User: The target is the growth inhibitor PemK from Bacillales, possibly just one domain of it, and the binder is a 68-residue minibinder.

Target sequence: MTILDTLKEKLEDLKTIVQSFQVKKQRIFIHWLDRHNDYLRNEETYDYSKHLVYKRGMVVEVDFGFNIGAEYGGHHKAVILHKDSARAKSVVVVPLSSVKEGQTVHKLDADLGVIESLNDNKVEALLGQITTISKMRIQPSTIHRLTNEQLDEIDNKMVARFLGSSMKKKLME

Starting binder: NRQYYLALFAYFYQLFSPYFSPEEKEEFRKKYSKLKNADDPEEFSRDLKAFTKYLYRAILENAKKIFQ

Modelled complex:
């Protein structure tokens, strides 16, 4: 069996799996396949210079794609968490989400308050969804830049996620 | 979750490395590379534990500068 015969088998299996999805999920997946195929087609010739050098706190629109299980997916705003460089092909981001009325921000996520240019509701940073993404996934324009206070909240909650009560106790001694 | 920890630790390096000694920066680079290249779940788990212990020590030793 050739490599291409094996590929054909995997694609038929994928088709069967997608046929079992609800129609809405099928459409989302098919739209992702179009974008995924474009990424594959273009990745060797992609012009990274269309991106500015991103700075910490810049908010961008990101195609997180179609992923597995609880992994974050779809088109969402995200914040760049570190200084970029012109040579870098990827960046570290955290997705942003609106906090609907009556809901609270998880104690280990960051409450960024209302950012009127982005959302009428409060905005949270989903710190458990921190990831490294290709710049190809980023619409090359910035929407907003977080304040130092908002970035401090992110930093404090990221440290709390990692250090827990053990490090806090040692620091208080 | 491999991708979560690698992104988290890259973020922490950017945040804390200005306070680290040259020796601590070099240890970060070595341990991060090992963690990134771990081939199986047991190797990854051991490397994650070693990285976590190193990072806790490095942050604690520089805590006054970091958390002022």
């Amino acid at each position: 069996m050739t490599i291409l015969d094996t590929l054909k088998e995997k694609l038929e299996d994928l088709k069967t799996i997608v046929q079992s999805f609800q129609v809405k999920k099928q459409r989302i997946f098919i739209h992702w396949l179009d974008r995924h195929n474009d990424y594959l087609r273009n990745e060797e010739t992609y012009d990274y210079s269309k991106h500015l050098v991103y700075k910490r706190g810049m908010v961008v629109e990101v195609d997180f794609g179609f992923n597995i299980g609880a992994e974050y997916g779809g088109h969402h705003k995200a914040v760049i968490l570190h200084k970029d460089s012109a040579r870098a092909k990827s960046v570290v981001v955290v997705p942003l989400s609106s906090v609907k009325e009556g809901q609270t921000v998880h104690k280990l996520d960051a409450d960024l308050g209302v950012i009127e240019s982005l959302n009428d509701n409060k905005v949270e940073a989903l710190l458990g969804q921190i990831t490294t993404i290709s710049k190809m996934r980023i619409q090359p324009s910035t929407i907003h830049r977080l304040t130092n206070e908002q970035l401090d909240e992110i930093d404090n909650k990221m440290v709390a996620r990692f250090l827990g009560s053990s490090m806090k106790k040692k620091l208080m001694e | 979750n491999r991708q979560y920890y690698l992104a988290l630790f890259a973020y922490f390096y950017q945040l804390f490395s200005p306070y680290f000694s040259p020796e601590e920066k070099e240890e970060f680079r070595k341990k991060y590379s090992k963690l990134k290249n771990a081939d199986d779940p047991e190797e990854f788990s051991r490397d994650l534990k070693a990285f976590t212990k190193y990072l806790y020590r490095a942050i604690l030793e520089n805590a006054k500068k970091i958390f002022q």

What does the site look like?

Model: It is largely hydrophobic. The target's helices supply Met158, Val159, Phe162, Leu163, Met167 and Leu171, with acidic Asp155 alongside. Its loops add Leu81, His82, Lys83, Gly128 and Ile130, and a strand contributes Thr131 and Thr132. The binder meets this surface with its first and third helices. All structures and binding outcomes here are computational estimates, and none has been measured.

User: With the starting binder as the reference, what does p.Glu23Ala do?

Model: Computed binding goes up, and this candidate becomes the reference. Position 23, in the binder's second helix, has no lasting target contact as either glutamate or alanine. Elsewhere, binder Ile59 gains a contact with target Phe162, while binder Phe67 loses one with target Leu171. Any benefit of removing the charge is presumably indirect.

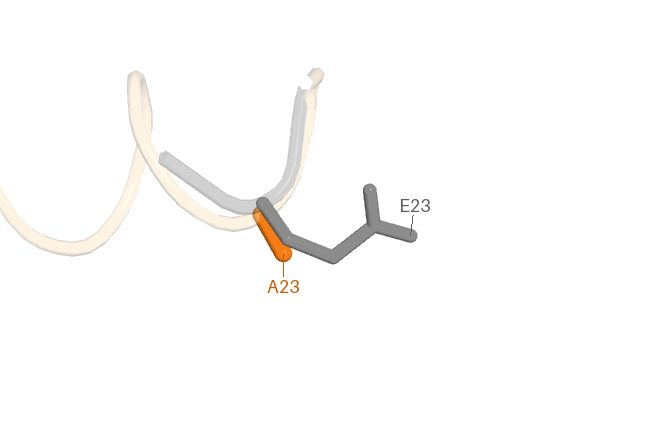
Close-up of p.Glu23Ala, with the old side chain gray and the new one orange; target residues, blue in these close-ups, are too distant to appear. Dashes in these pictures mark polar contacts in a single prediction; the description keeps to bonds found in a majority of the models.

User: What about p.Gln14Asn in the first helix?

Model: The candidate is predicted to bind worse, so the swap is dropped. Binder Gln14 hydrogen-bonds to the backbone of target Leu81 and Lys83 and rests against His82. Asparagine keeps only the His82 contact, probably because its amide sits one carbon short. New contacts elsewhere, including binder Phe16 with target Val159, do not make up the difference.

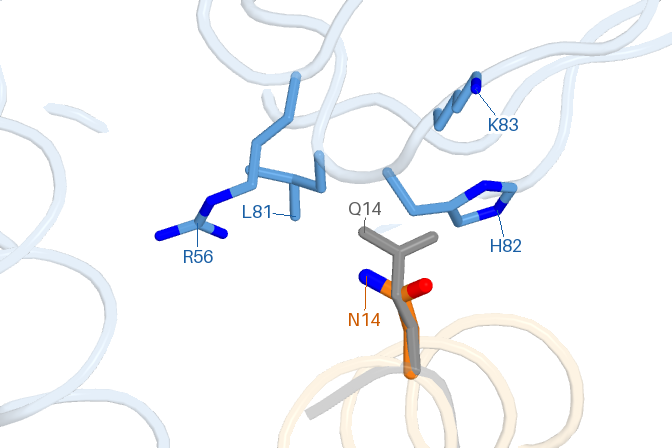
The p.Gln14Asn swap beside target Arg56, Leu81, His82 and Lys83.

User: How do p.Tyr4Phe and p.Tyr56Lys fare together?

Model: Predicted affinity rises, and both swaps enter the reference. In the binder's first helix, Phe4 keeps the tyrosine's contacts with target Gly128 and Ile130 and adds Phe162, a setting that plausibly suits a ring with no hydroxyl. In the third helix, Lys56 hydrogen-bonds to the backbone of target Leu163, where the tyrosine used Phe162. It leaves that ring but still lies along Leu163 and Met167.

Binder Leu8 also gains target Ile130 and Phe162, and binder Phe12 gains Leu163. Meanwhile, binder Phe9 and Leu55 lose target Phe162, and binder Gln14 loses its bond to Leu81. Neither swap can be credited alone.

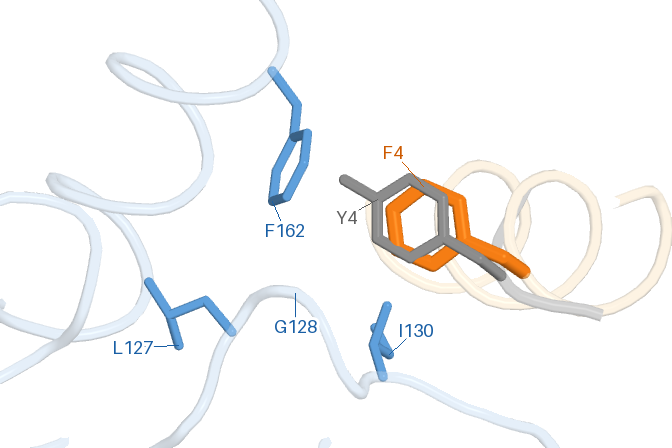
The p.Tyr4Phe swap with target Leu127, Gly128, Ile130 and Phe162.

User: And p.Leu15Tyr combined with p.Leu60Phe?

Model: Computed binding goes down sharply, and no reliable placement of the binder emerges. In the reference, binder Leu15 in the first helix touches target Asp155, and Leu60 in the third touches target Met167 and Lys170. Aromatic rings may be too bulky at one or both spots, but the pair cannot show which. Both leucines stay.

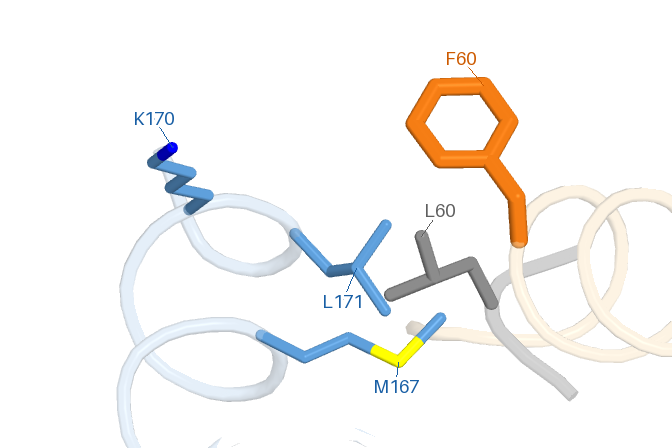
The p.Leu60Phe swap near target Met167, Lys170 and Leu171.

User: What does p.Gln14Asn do in the current reference?

Model: This time predicted affinity holds about level, and the reference is unchanged. Here binder Gln14 only leans on target His82, which asparagine also does, though binder Leu8 loses target Ile130. Shortening this side chain seems costly when it has backbone hydrogen bonds to lose, and now it has none.

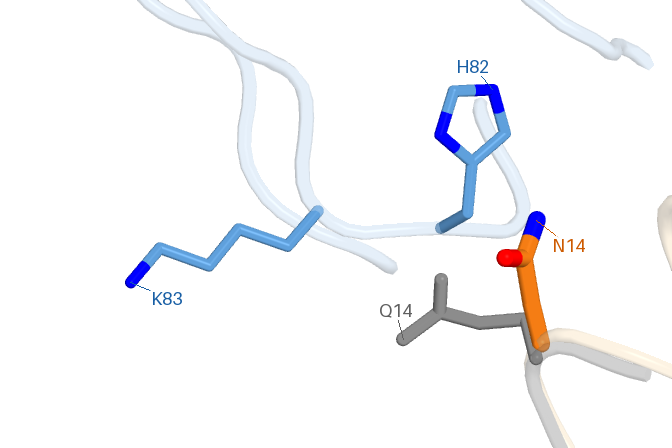
The p.Gln14Asn swap next to target His82 and Lys83.

User: Does reversing a charge with p.Asp39Lys matter?

Model: The candidate is predicted to bind about as well as the reference and is not kept. Position 39 lies in a binder loop, where neither side chain steadily touches the target, which may be why the charge makes so little difference.

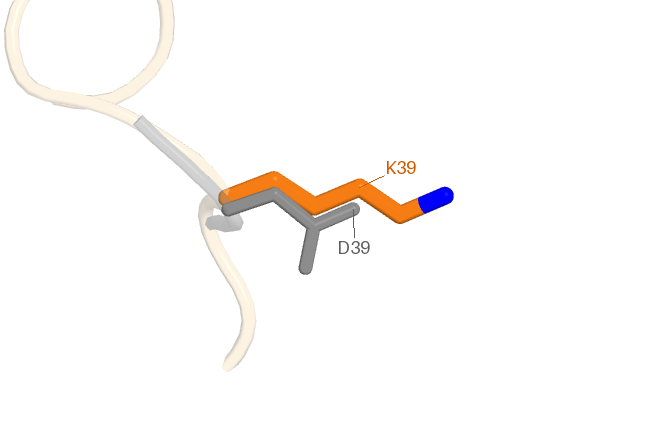
The p.Asp39Lys swap, with no target residue near enough to draw.

User: What about p.Ser33Lys?

Model: Computed binding stays much the same, so serine remains. This position in the binder's second helix has no persistent target contact, and the longer, positively charged lysine finds none either.

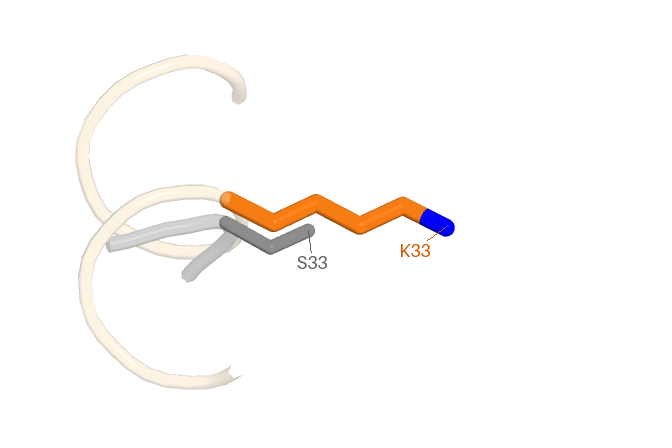
The p.Ser33Lys swap, with no target residue in range.

User: What happens with p.Ala7His?

Model: It is predicted to bind far more weakly and is set aside. Binder Ala7, in the first helix, nestles against target Ile130 and Thr131. Histidine keeps Thr131 and hydrogen-bonds to both the backbone and side chain of Thr132, but leaves Ile130. Binder Phe4 also loses target Gly128, and binder Leu8 loses Ile130, although binder Gln14 regains its bond to target Leu81. The larger, polar ring probably disturbs a close fit that is worth more than the added hydrogen bonds.

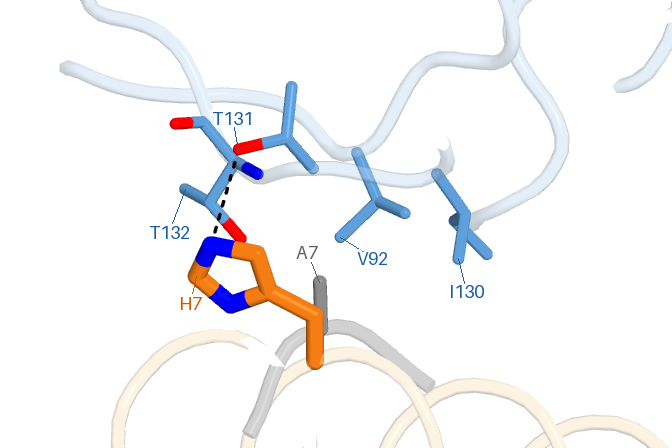
The p.Ala7His swap among target Val92, Ile130, Thr131 and Thr132.

User: How does the third helix take p.Leu60Pro?

Model: Predicted affinity is essentially unchanged, and the reference keeps leucine. Proline at binder position 60 retains the contact with target Met167 but gives up Lys170, and binder Lys56 loses its bond to the target's Leu163 backbone. Proline usually strains a helix, so the tolerance is notable. Those two contacts appear dispensable here.

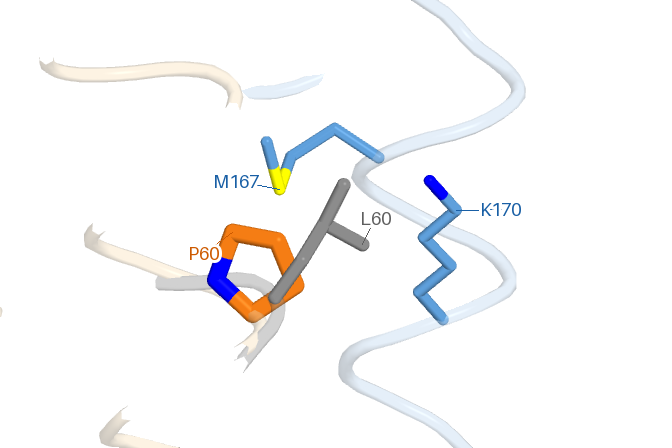
The p.Leu60Pro swap beside target Met167 and Lys170.

User: What is the effect of p.Tyr11Asn?

Model: Predicted affinity falls steeply, with no dependable model of the complex, so tyrosine stays. Binder Tyr11, in the first helix, contacts target Leu81, Ile130, Asp155 and Met158, and hydrogen-bonds to Asp155. Asparagine can form hydrogen bonds too, but it likely lacks both the reach and the broad nonpolar face to span those residues.

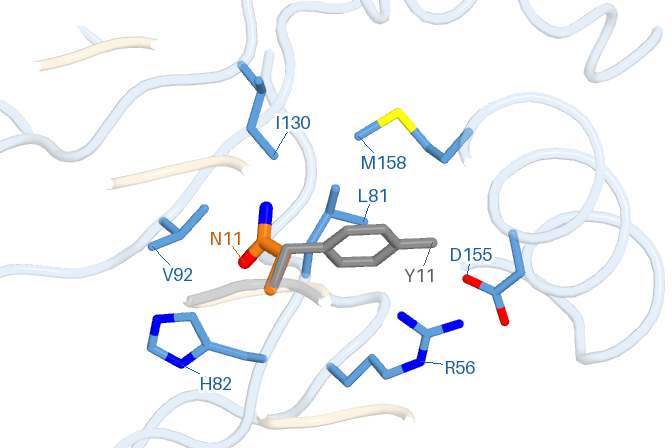
The p.Tyr11Asn variant laid onto the reference's pose, with target Leu81, Ile130, Asp155 and Met158 among the residues drawn.

User: And p.Ala7Gly?

Model: The candidate is predicted to bind much worse and is discarded. Without the methyl group, binder position 7 loses target Ile130 and Thr131. Its backbone instead hydrogen-bonds to target Thr132, as does that of binder Gln3. Binder Phe4 loses target Gly128, Phe16 loses Val159, and Lys56 loses its bond to Leu163. As with histidine, new bonds to Thr132 accompany lost packing, which suggests that alanine is the size that seats this helix. Glycine may also make the helix less stable.

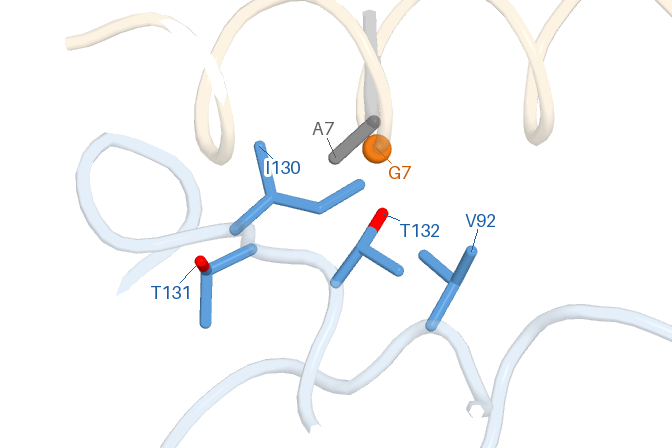
The p.Ala7Gly swap with target Val92, Ile130, Thr131 and Thr132.

User: What does p.Tyr11Ile give?

Model: Computed binding goes down a long way, and the binder cannot be placed with confidence, so the reference stands. Isoleucine is hydrophobic, but it is shorter than tyrosine, branched, and unable to hydrogen-bond to target Asp155 through its side chain. Together with the asparagine result, this suggests that neither polarity nor hydrophobicity alone is enough at binder position 11.

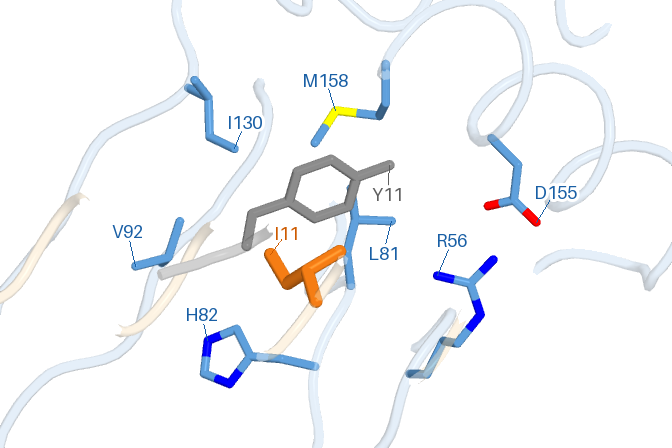
The p.Tyr11Ile swap amid target residues including Leu81, Ile130, Asp155 and Met158.

User: What about p.Phe67Leu in the third helix?

Model: There is no clear change in predicted affinity, and phenylalanine is retained. Binder Phe67 touches target Leu171, while leucine touches both Leu171 and Met172. This nonpolar patch seems to accept an aliphatic side chain as readily as a ring.

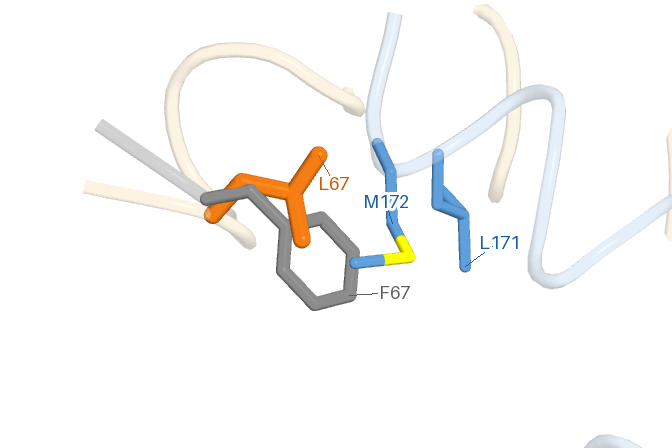
The p.Phe67Leu swap against target Leu171 and Met172.

User: How does p.Tyr11Asn do when paired with p.Phe67Tyr?

Model: The pair is predicted to bind far worse, and neither swap is kept. No trustworthy arrangement of the complex appears, so it is unclear whether binder Tyr67 would keep phenylalanine's contact with target Leu171. Losing binder Tyr11 already causes such a drop alone. The added hydroxyl at position 67 does not rescue it, and its own effect is unknown.

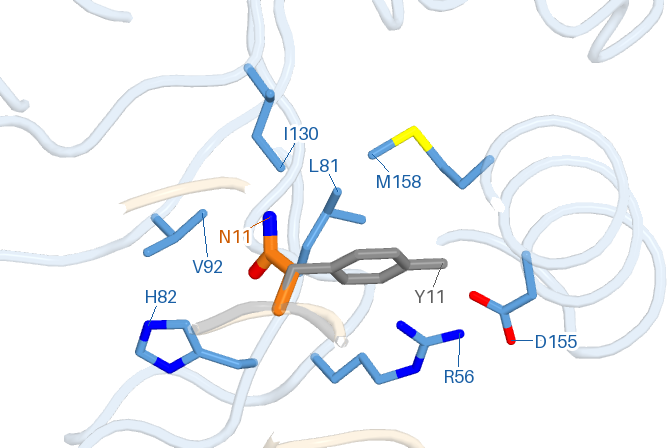
The p.Tyr11Asn swap from this pair laid onto the reference's pose, near target Leu81, Ile130, Asp155 and Met158.

User: And p.Phe12Trp?

Model: Predicted affinity falls heavily, leaving no convincing bound structure, and the swap is rejected. Binder Phe12, in the first helix, sits among target Met158, Val159, Phe162 and Leu163. Tryptophan is also aromatic, but its double ring may be too large for that hydrophobic cluster, and its ring NH may lack a partner there.

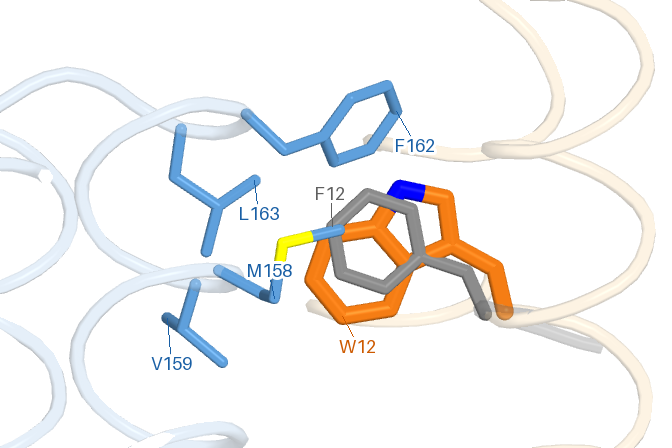
The p.Phe12Trp swap facing target Met158, Val159, Phe162 and Leu163.

User: What does p.Phe51Leu do?

Model: This candidate is predicted to bind more tightly and becomes the reference. Position 51, in the binder's third helix, has no stable target contact before or after. However, binder Leu55, one turn along, now touches target Leu163. The smaller side chain may let the helix settle differently, though that is an inference.

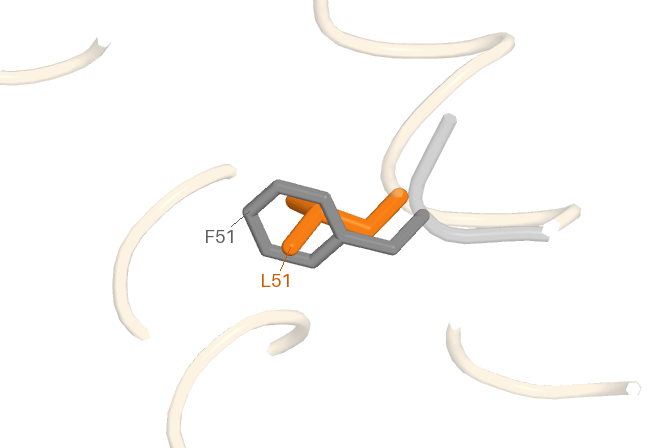
The p.Phe51Leu swap, with no target residue close enough to show.

User: How about p.Ser21Thr?

Model: Computed binding barely moves, so the swap is not adopted. Neither small hydroxyl side chain in this binder loop holds a contact with the target. Binder Ile59 loses target Leu171, at no evident cost.

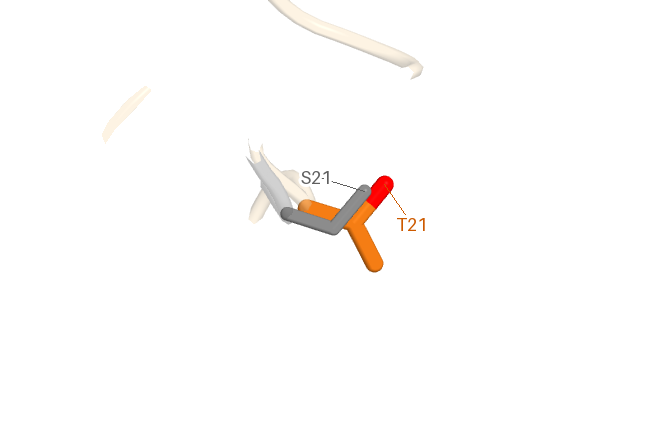
The p.Ser21Thr swap, with no target residue nearby to draw.

User: And p.Gln68Gly?

Model: It is predicted to bind about the same, and glutamine stays. This is the binder's C-terminal residue, outside the third helix and without a steady target contact in either form, so removing its side chain presumably takes nothing from the interface.

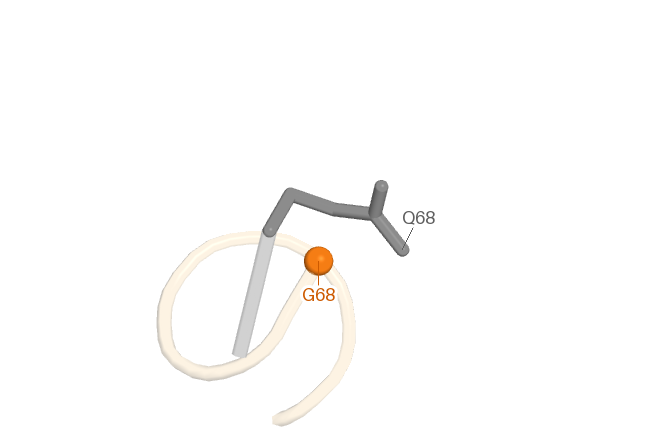
The p.Gln68Gly swap, with no target residue within drawing range.

User: Which design comes out best overall?

Model: The one carrying p.Tyr4Phe, p.Glu23Ala, p.Phe51Leu and p.Tyr56Lys. It is predicted to bind far better than the starting binder, and its interface is modelled with confidence.

Final binder: NRQFYLALFAYFYQLFSPYFSPAEKEEFRKKYSKLKNADDPEEFSRDLKALTKYLKRAILENAKKIFQ

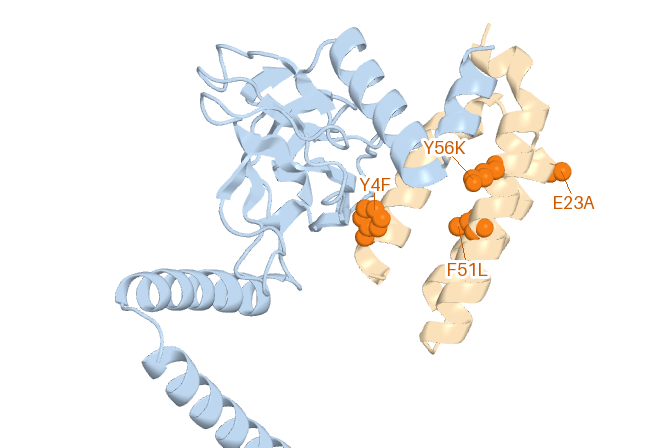
The whole final complex, with the target pale blue, the binder pale orange and the side chains that differ from the start as orange spheres.

User: What does this target want from a binder?

Model: The predictions favor a closely fitted, mostly hydrophobic first helix. They call for alanine at binder position 7 against target Ile130 and Thr131, tyrosine at 11 to span Leu81, Ile130 and Met158 while bonding to Asp155, and phenylalanine at 12 in the cluster around Phe162. Binder Phe4 and Leu8 add nonpolar cover over target Ile130 and Phe162. Glutamine is the safer choice at binder position 14, since it can reach the target's loop backbone.

The third helix covers target Leu163, Met167, Leu171 and Met172 with binder Leu55, Lys56, Ile59, Leu60 and Phe67, and looks more forgiving at 60 and 67. Away from the interface, Ala23 and Leu51 are favored, while the other swaps there make little difference.

The predictions argue against histidine or glycine at binder position 7, asparagine or isoleucine at 11, tryptophan at 12, and tyrosine at 15 together with phenylalanine at 60. Above all, they favor preserving the first helix's snug fit over trading it for extra hydrogen bonds.